# Nanobody variants against Pam3 plug protein gp18

The target is a cyanophage baseplate Pam3 plug gp18 domain-containing protein from Enterobacterales.

Target sequence: MQFNEIPLSPDNQQFRVLLGDTTYTLRIIWRDAAGWIMDVMDSGGAALLSGVPLLTGVNLLRQYPQLGIDGALVVATDKGAPDEPTKTNLGTYSHLIFVQE

Starting nanobody, numbered sequentially along the chain: QWQLVESGGGLVQAGGSLRLSCTASGRDFSKRVLGWYRQTAGNEREWVAYIINLRVAFYADSVKGRFTISRDNAKNTVYLQMNSLKPEDTAVYYCAAYLLQRGTPGTAKFSPSWGQGTPVTVSS

A model of the two together, with the target as the first chain:
Amino acid sequence: MQFNEIPLSPDNQQFRVLLGDTTYTLRIIWRDAAGWIMDVMDSGGAALLSGVPLLTGVNLLRQYPQLGIDGALVVATDKGAPDEPTKTNLGTYSHLIFVQE
Amino acid sequence: QWQLVESGGGLVQAGGSLRLSCTASGRDFSKRVLGWYRQTAGNEREWVAYIINLRVAFYADSVKGRFTISRDNAKNTVYLQMNSLKPEDTAVYYCAAYLLQRGTPGTAKFSPSWGQGTPVTVSS
Repeated sequence: MQFNEIPLSPDNQQFRVLLGDTTYTLRIIWRDAAGWIMDVMDSGGAALLSGVPLLTGVNLLRQYPQLGIDGALVVATDKGAPDEPTKTNLGTYSHLIFVQE
Repeated sequence: QWQLVESGGGLVQAGGSLRLSCTASGRDFSKRVLGWYRQTAGNEREWVAYIINLRVAFYADSVKGRFTISRDNAKNTVYLQMNSLKPEDTAVYYCAAYLLQRGTPGTAKFSPSWGQGTPVTVSS
């Protein structure tokens, strides 16, 4: 297995990332009622997956095997931080991690 | 530099329990992702569980609800509590330690550190 932290900041952001052998565009947006929300787009910007909350304890891609992403996206928070990412701690005390076989 | 030593394996009846331990000698244990794997004769190693920090753990479907991974950073030790054991759980169990890499996935490959393994036999 490999474990790669995808660098984030506590800002609305959009960036390209290699997940397995394919590059995607991730968009991370804070929404007051829902917290940090992830969208996944192809390299041309077409939406593939929308509205995934950054929650701990799950593979964020678990319900989307049709995307063919060979790996898991998971969220971890540091000891002493809240159990879920906060508006201000994303990337510093809360982390998005890609896990591959 | 890094060494991992598994212990706690043995023979147990089906339905029984065992607790495996793995102690590391090395720096920065708290910064590692720790995992357990198992291997049966003639097969590749399969992952069983991994733990990213003190509270974020993941399990293979075949062990979910029966096995619990935990870690004690003060003792440089990772544990696997195995309950409701079945004969198909018979294997050599290995612990592994991974660096958490920062940046683009899949661009740099690091081998995990492995222990020597501890055999577990579950009799019917």

Every structure and outcome here is a prediction, and none rests on a measurement.

## Trial 1: L100M

The binder's L100, in CDR3, rests against target F3, N4, E5 and I97. With methionine, predicted affinity is essentially unchanged, and the starting design remains the baseline. M100 touches the same residues, suggesting that either hydrophobic side chain fits.

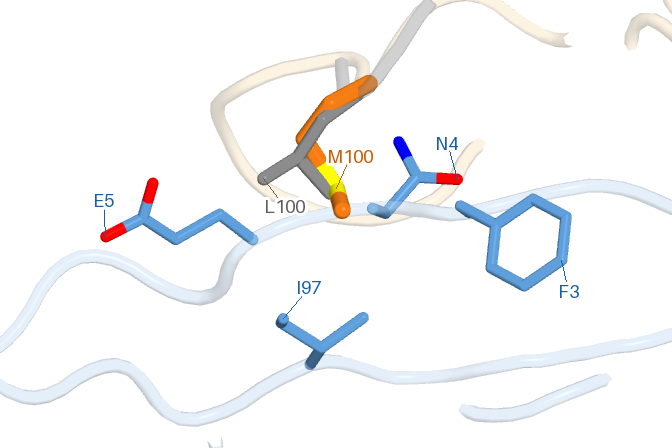
L100M, with the old side chain gray, the new one orange, and target F3, N4, E5 and I97 blue. The close-ups each come from a single predicted structure, whose polar contacts are dashed; a bond that most other predictions lack is treated as absent in the text.

## Trial 2: Q101H

Q101 in CDR3 forms backbone-to-backbone hydrogen bonds with target F3 and E5. The modelled interface holds about level, and the baseline stays. Histidine keeps those bonds, probably because they do not involve the side chain.

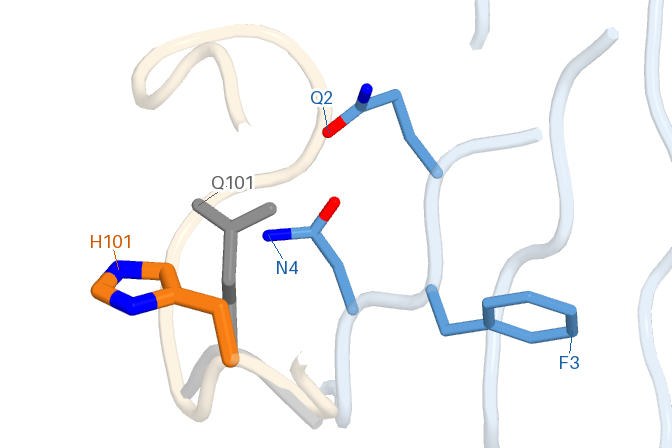
Q101H beside target Q2, F3 and N4.

## Trial 3: I52Y and P105R

I52 in CDR2 touches target I97, while P105 in CDR3 meets target N4 and F98. The variant is a poorer predicted binder and is dropped. It cannot be placed reliably on the target, so contacts do not show which change is responsible.

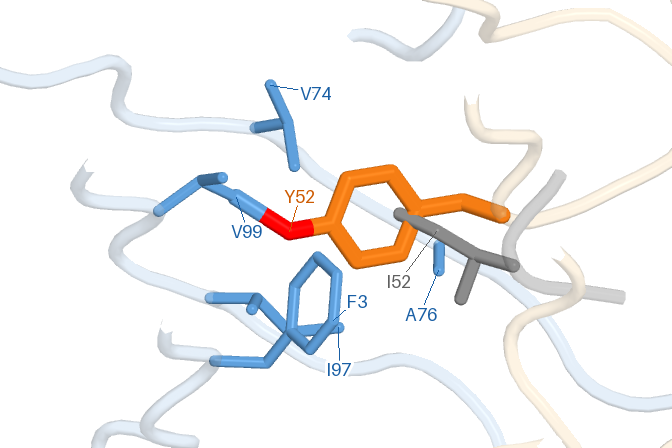
I52Y among target F3, V74, A76, I97 and V99.

## Trial 4: Y98L

Y98 in CDR3 lies against target M1 and F3. Predicted affinity falls, and tyrosine stays. No dependable binding arrangement emerges, but this isolated change suggests that a flat ring suits these neighbours better than a branched chain.

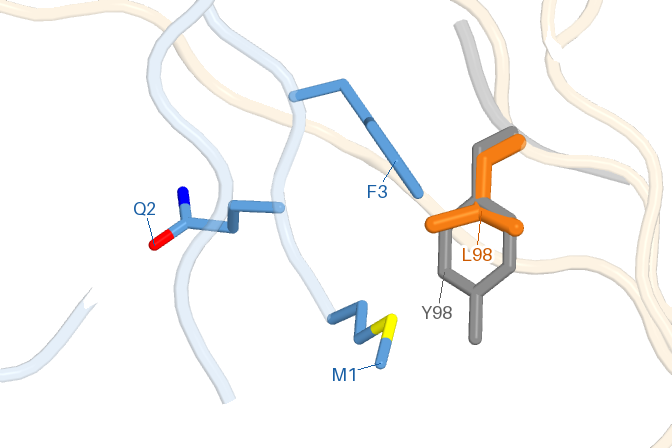
Y98L laid onto the earlier design's pose, near target M1, Q2 and F3.

## Trial 5: L54F

L54 in CDR2 contacts target K79. The modelled interface improves, and L54F enters the baseline. F54 still touches K79, although binder R55 loses its hydrogen bond to the target's D78 backbone. The ring may cover the lysine's hydrocarbon stem more fully.

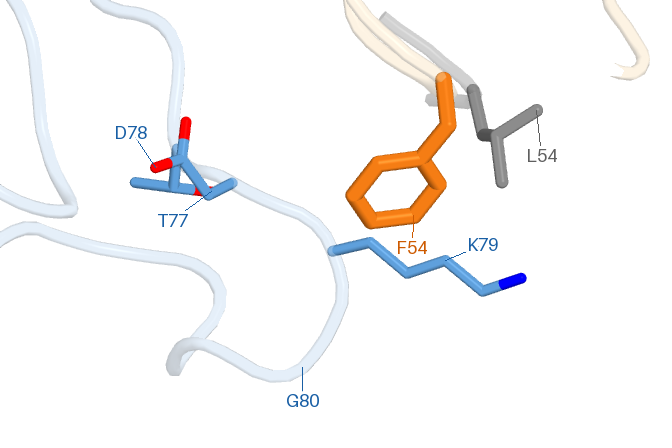
L54F beside the target loop from T77 to G80.

## Trial 6: G103L

G103 in CDR3 pairs its backbone with that of target E5. Predicted affinity barely moves, so glycine stays. Leucine preserves the pairing and reaches target N4, I6 and V17, while binder I52 gains target A76. Losses may offset this: binder R102 gives up its salt bridge to E5, and binder P105 leaves target N4 and F98.

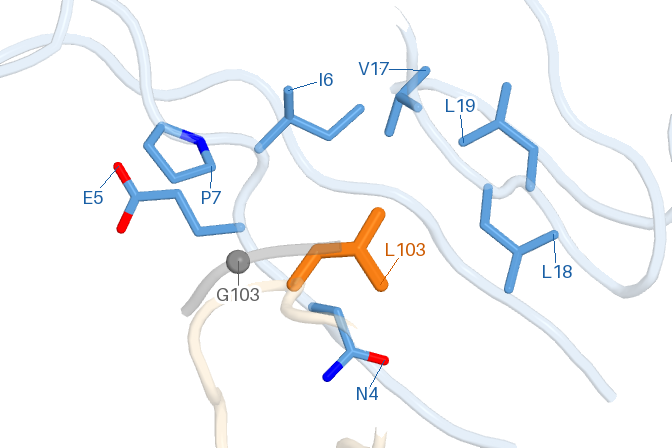
G103L near target N4, E5, I6 and V17.

## Trial 7: Y50V, N53M and Y98E

In CDR2, Y50 touches target M1, F3 and V99, and N53 hydrogen-bonds to the target's T77 backbone. Y98 covers target M1 and F3. The modelled interface deteriorates, and none is kept. V50 loses V99, M53 trades the hydrogen bond for contact with target A76, and E98 only grazes M1. Any of these losses could contribute.

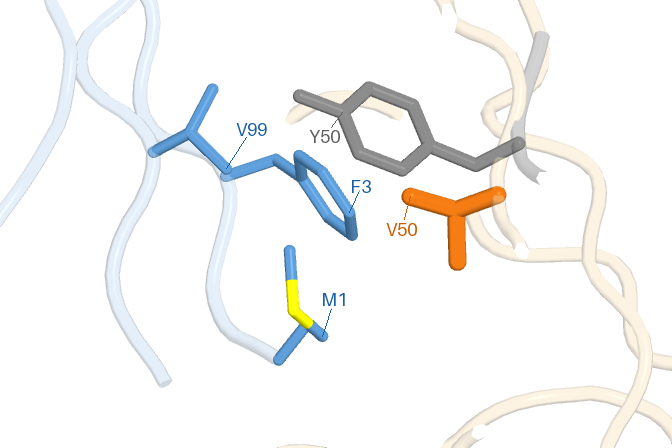
Y50V facing target M1, F3 and V99.

## Trial 8: I52V and Y98E

The binder's I52 sits against target I97, and its Y98 against target M1 and F3. Predicted affinity falls, leaving the baseline intact. The complex is too uncertain to read, though a charge beside those nonpolar target side chains is a plausible cost.

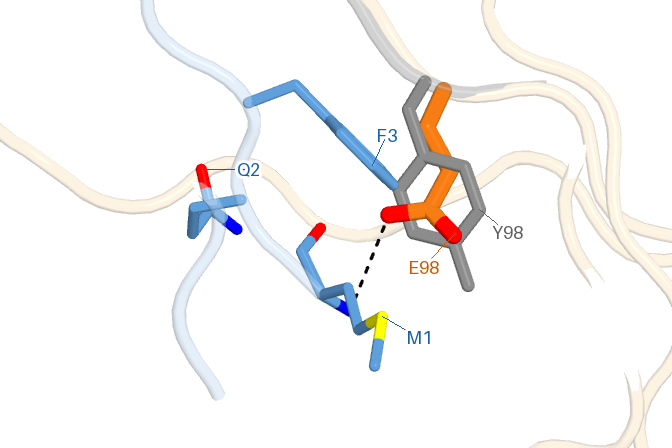
Y98E near target M1, Q2 and F3.

## Trial 9: F54E and P105S

F54 leans on target K79, and P105 on target N4 and F98. The result is a comparable predicted binder and is not adopted. E54 forms a salt bridge with K79, while S105 has no lasting contact. Binder G103 gains a backbone hydrogen bond to N4, and binder T104 bonds to the target's L18 backbone. Polar gains may balance the lost packing.

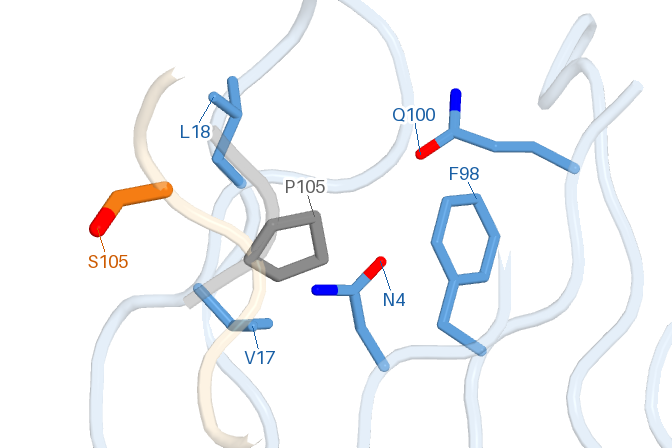
P105S with target N4, V17, L18 and F98.

## Trial 10: F58M and F110V

F58 in CDR2 touches target V74, while F110 in CDR3 only brushes target Q2. Predicted affinity rises, and both changes join the baseline. M58 lies along target V58 and N59, V110 makes a backbone hydrogen bond to Q2, and binder I52 picks up V74. Less bulky side chains may let the surfaces settle together, but neither change is isolated.

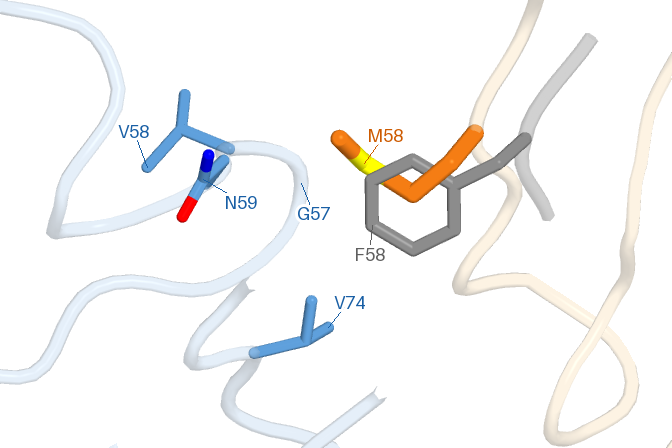
F58M beside target G57, V58, N59 and V74.

## Trial 11: F54P, V56I and Y98G

In CDR2, F54 contacts target K79 and V56 contacts target A76; in CDR3, Y98 meets target M1 and F3. This is a far poorer predicted binder and is discarded. Its placement is unresolved. Glycine removes the ring at 98 and proline may distort CDR2, but the effects cannot be separated.

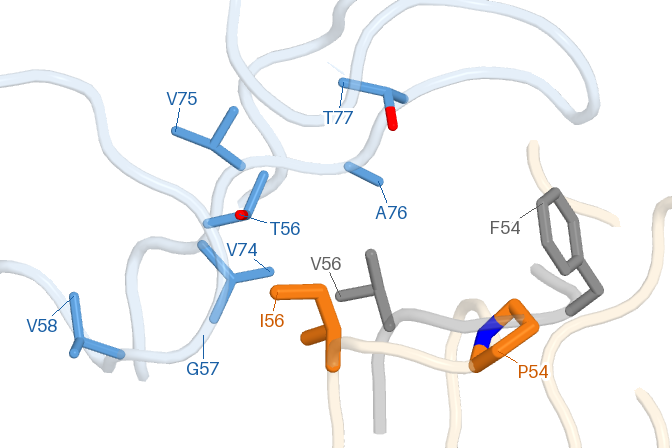
V56I and F54P near target V74, V75, A76 and T77.

## Trial 12: L100R and S111V

L100 nestles against target F3, N4 and I97, while S111, also in CDR3, has no consistent partner. The modelled interface deteriorates sharply, and the baseline stands. R100 retains only I97 and V111 stays unengaged, though binder M58 gains target V74. A charge in a largely hydrophobic site is the likelier cause.

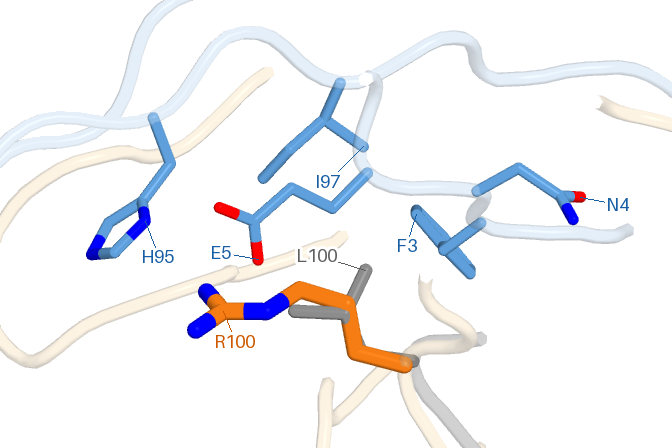
L100R among target F3, N4, E5 and I97.

## Trial 13: V56I, Y98R and Q101Y

V56 touches target A76, Y98 covers target M1 and F3, and Q101 pairs with the target backbone at F3 and E5. Predicted affinity falls steeply, and nothing carries forward. There is no trustworthy complex to inspect. Losing the ring at 98 is again a suspect.

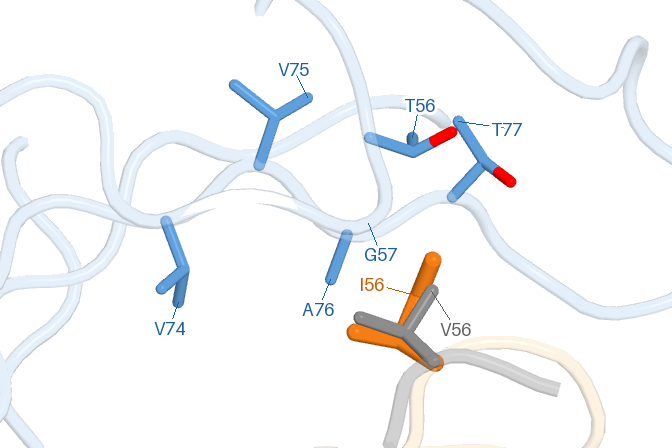
V56I near target G57, V74 and A76.

## Trial 14: F54E and G103L

F54 rests on target K79, and G103 bonds to the backbone of target E5. Predicted affinity rises sharply, making this the baseline. E54 scarcely reaches K79. L103 keeps the backbone bond and adds target N4, I6 and V17. Binder R102 and K109 gain target P7 and Q2 respectively, while binder P105 leaves target N4 and F98.

Leucine's packing may help, yet G103L alone and F54E with P105S are both neutral on the earlier baseline. The benefit may depend on their combination or on binder M58 and V110; the contacts do not settle this.

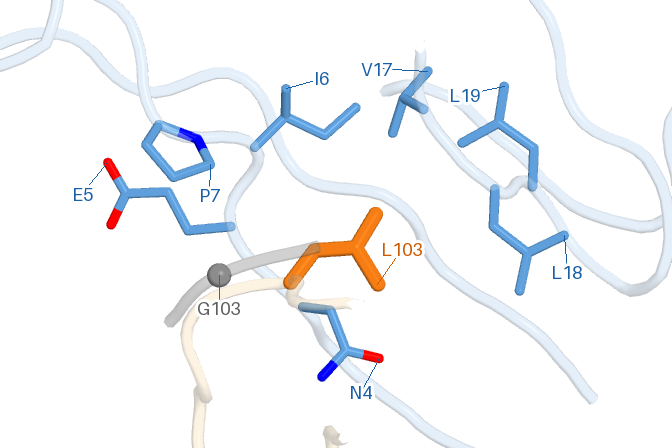
G103L alongside target N4, E5, I6, P7 and V17.

## Trial 15: R102E and V110H

In CDR3, R102 touches target P7, and V110 bonds through its backbone to target Q2. The pair gives a poorer predicted binder and is set aside. Both interactions persist, so contacts do not explain the result. Repulsion between E102 and nearby target E5 is one possibility.

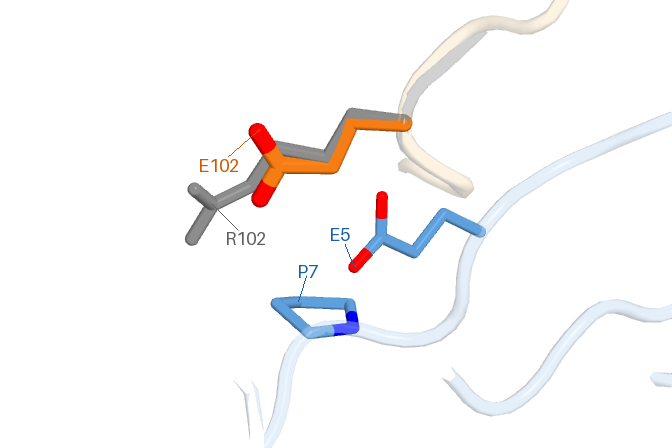
R102E beside target E5 and P7.

## Trial 16: Y98H, L99K and A108P

Y98 lies on target M1 and F3. Elsewhere in CDR3, L99 skims target F3 and A108 skims target Q2. The modelled interface improves, and the baseline takes all three changes.

H98 keeps the packing and adds a hydrogen bond to the M1 backbone, while K99 and P108 remain peripheral. Binder I52 gains target A76, binder M58 gains target G57, and binder K64 no longer sits close to the like-charged target R62. A ring that also hydrogen-bonds is an attractive explanation, although histidine is not tested alone.

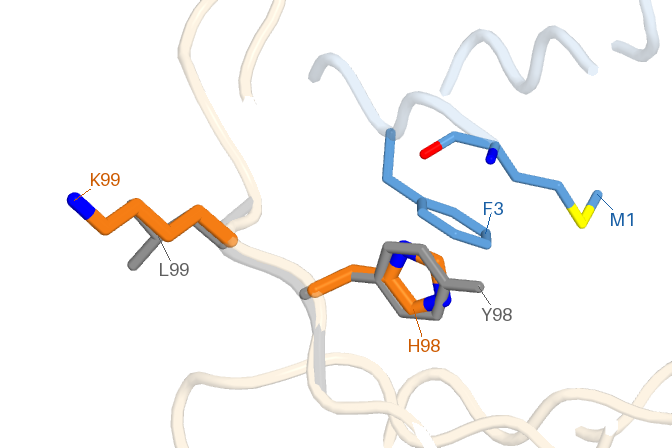
Y98H and L99K near target M1 and F3.

## Trial 17: V33M and R55F

V33 in CDR1 touches target F3. R55 in CDR2 hydrogen-bonds to target T77 and the backbones of D78 and A81, rests against D78, and forms a salt bridge with D83. The modelled interface deteriorates greatly, and neither change is kept.

M33 still meets F3, but F55 merely lies against target K79. Binder I52 loses target A76, and binder K64 again approaches target R62. The lost polar network probably matters substantially.

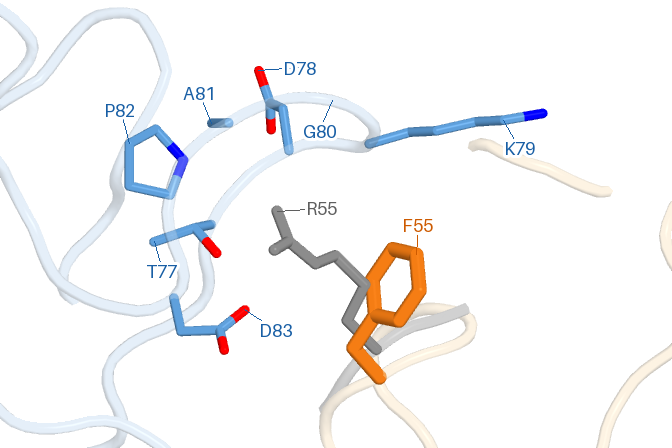
R55F at the target loop from T77 to D83.

## Trial 18: R55Y

Binder R55, engaging target T77, D78, A81 and D83, now changes alone. Predicted affinity falls, so arginine stays. Y55 makes only glancing contact with T77, binder I52 loses target A76, and binder K64 nears target R62. Tyrosine apparently cannot replace arginine's charge and spread of hydrogen-bond donors.

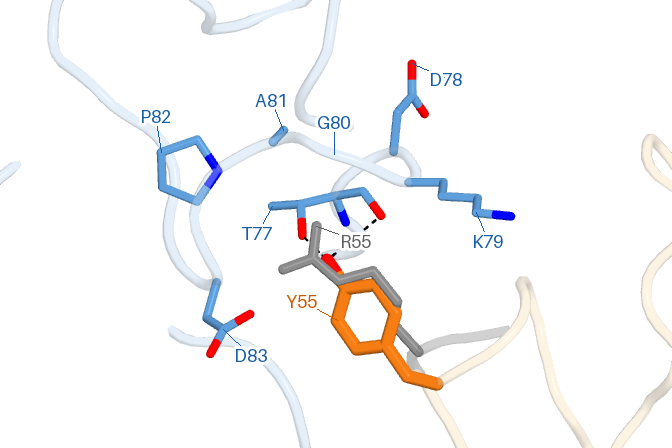
R55Y with target T77, D78, A81 and D83.

## Final design

The best design comes from trial 16 and is a far better predicted binder than the start. It carries L54E, F58M, Y98H, L99K, G103L, A108P and F110V.

Final sequence: QWQLVESGGGLVQAGGSLRLSCTASGRDFSKRVLGWYRQTAGNEREWVAYIINERVAMYADSVKGRFTISRDNAKNTVYLQMNSLKPEDTAVYYCAAHKLQRLTPGTPKVSPSWGQGTPVTVSS

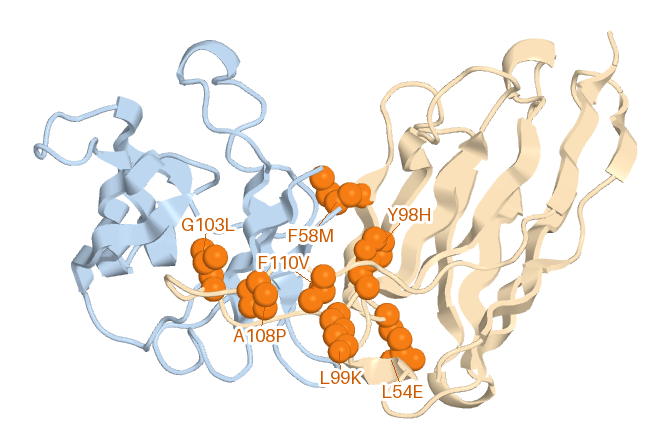
The final complex, with the target pale blue, the binder pale orange and side chains that differ from the start as orange spheres.

## What this target wants

The predictions favor covering target M1 and F3 with binder V33, W47, Y50 and a ring at 98, where tyrosine serves and histidine appears in the best design. Binder position 100 suits leucine or methionine against target F3 and I97.

CDR3 holds the target's N-terminal stretch through backbone hydrogen bonds at binder 101, 103 and 110. Leucine at 103 adds packing whose value seems to depend on context.

In CDR2, the predictions favor arginine at 55 for the target's T77 to D83 segment, with N53 bonding alongside and hydrophobic I52, V56 and M58 around target V74 and A76. Position 54 accommodates phenylalanine or glutamate.

They disfavor leucine at 98 and an aromatic replacement for R55. Combined changes also caution, less conclusively, against glycine, glutamate or arginine at 98, arginine at 100 and glutamate at 102.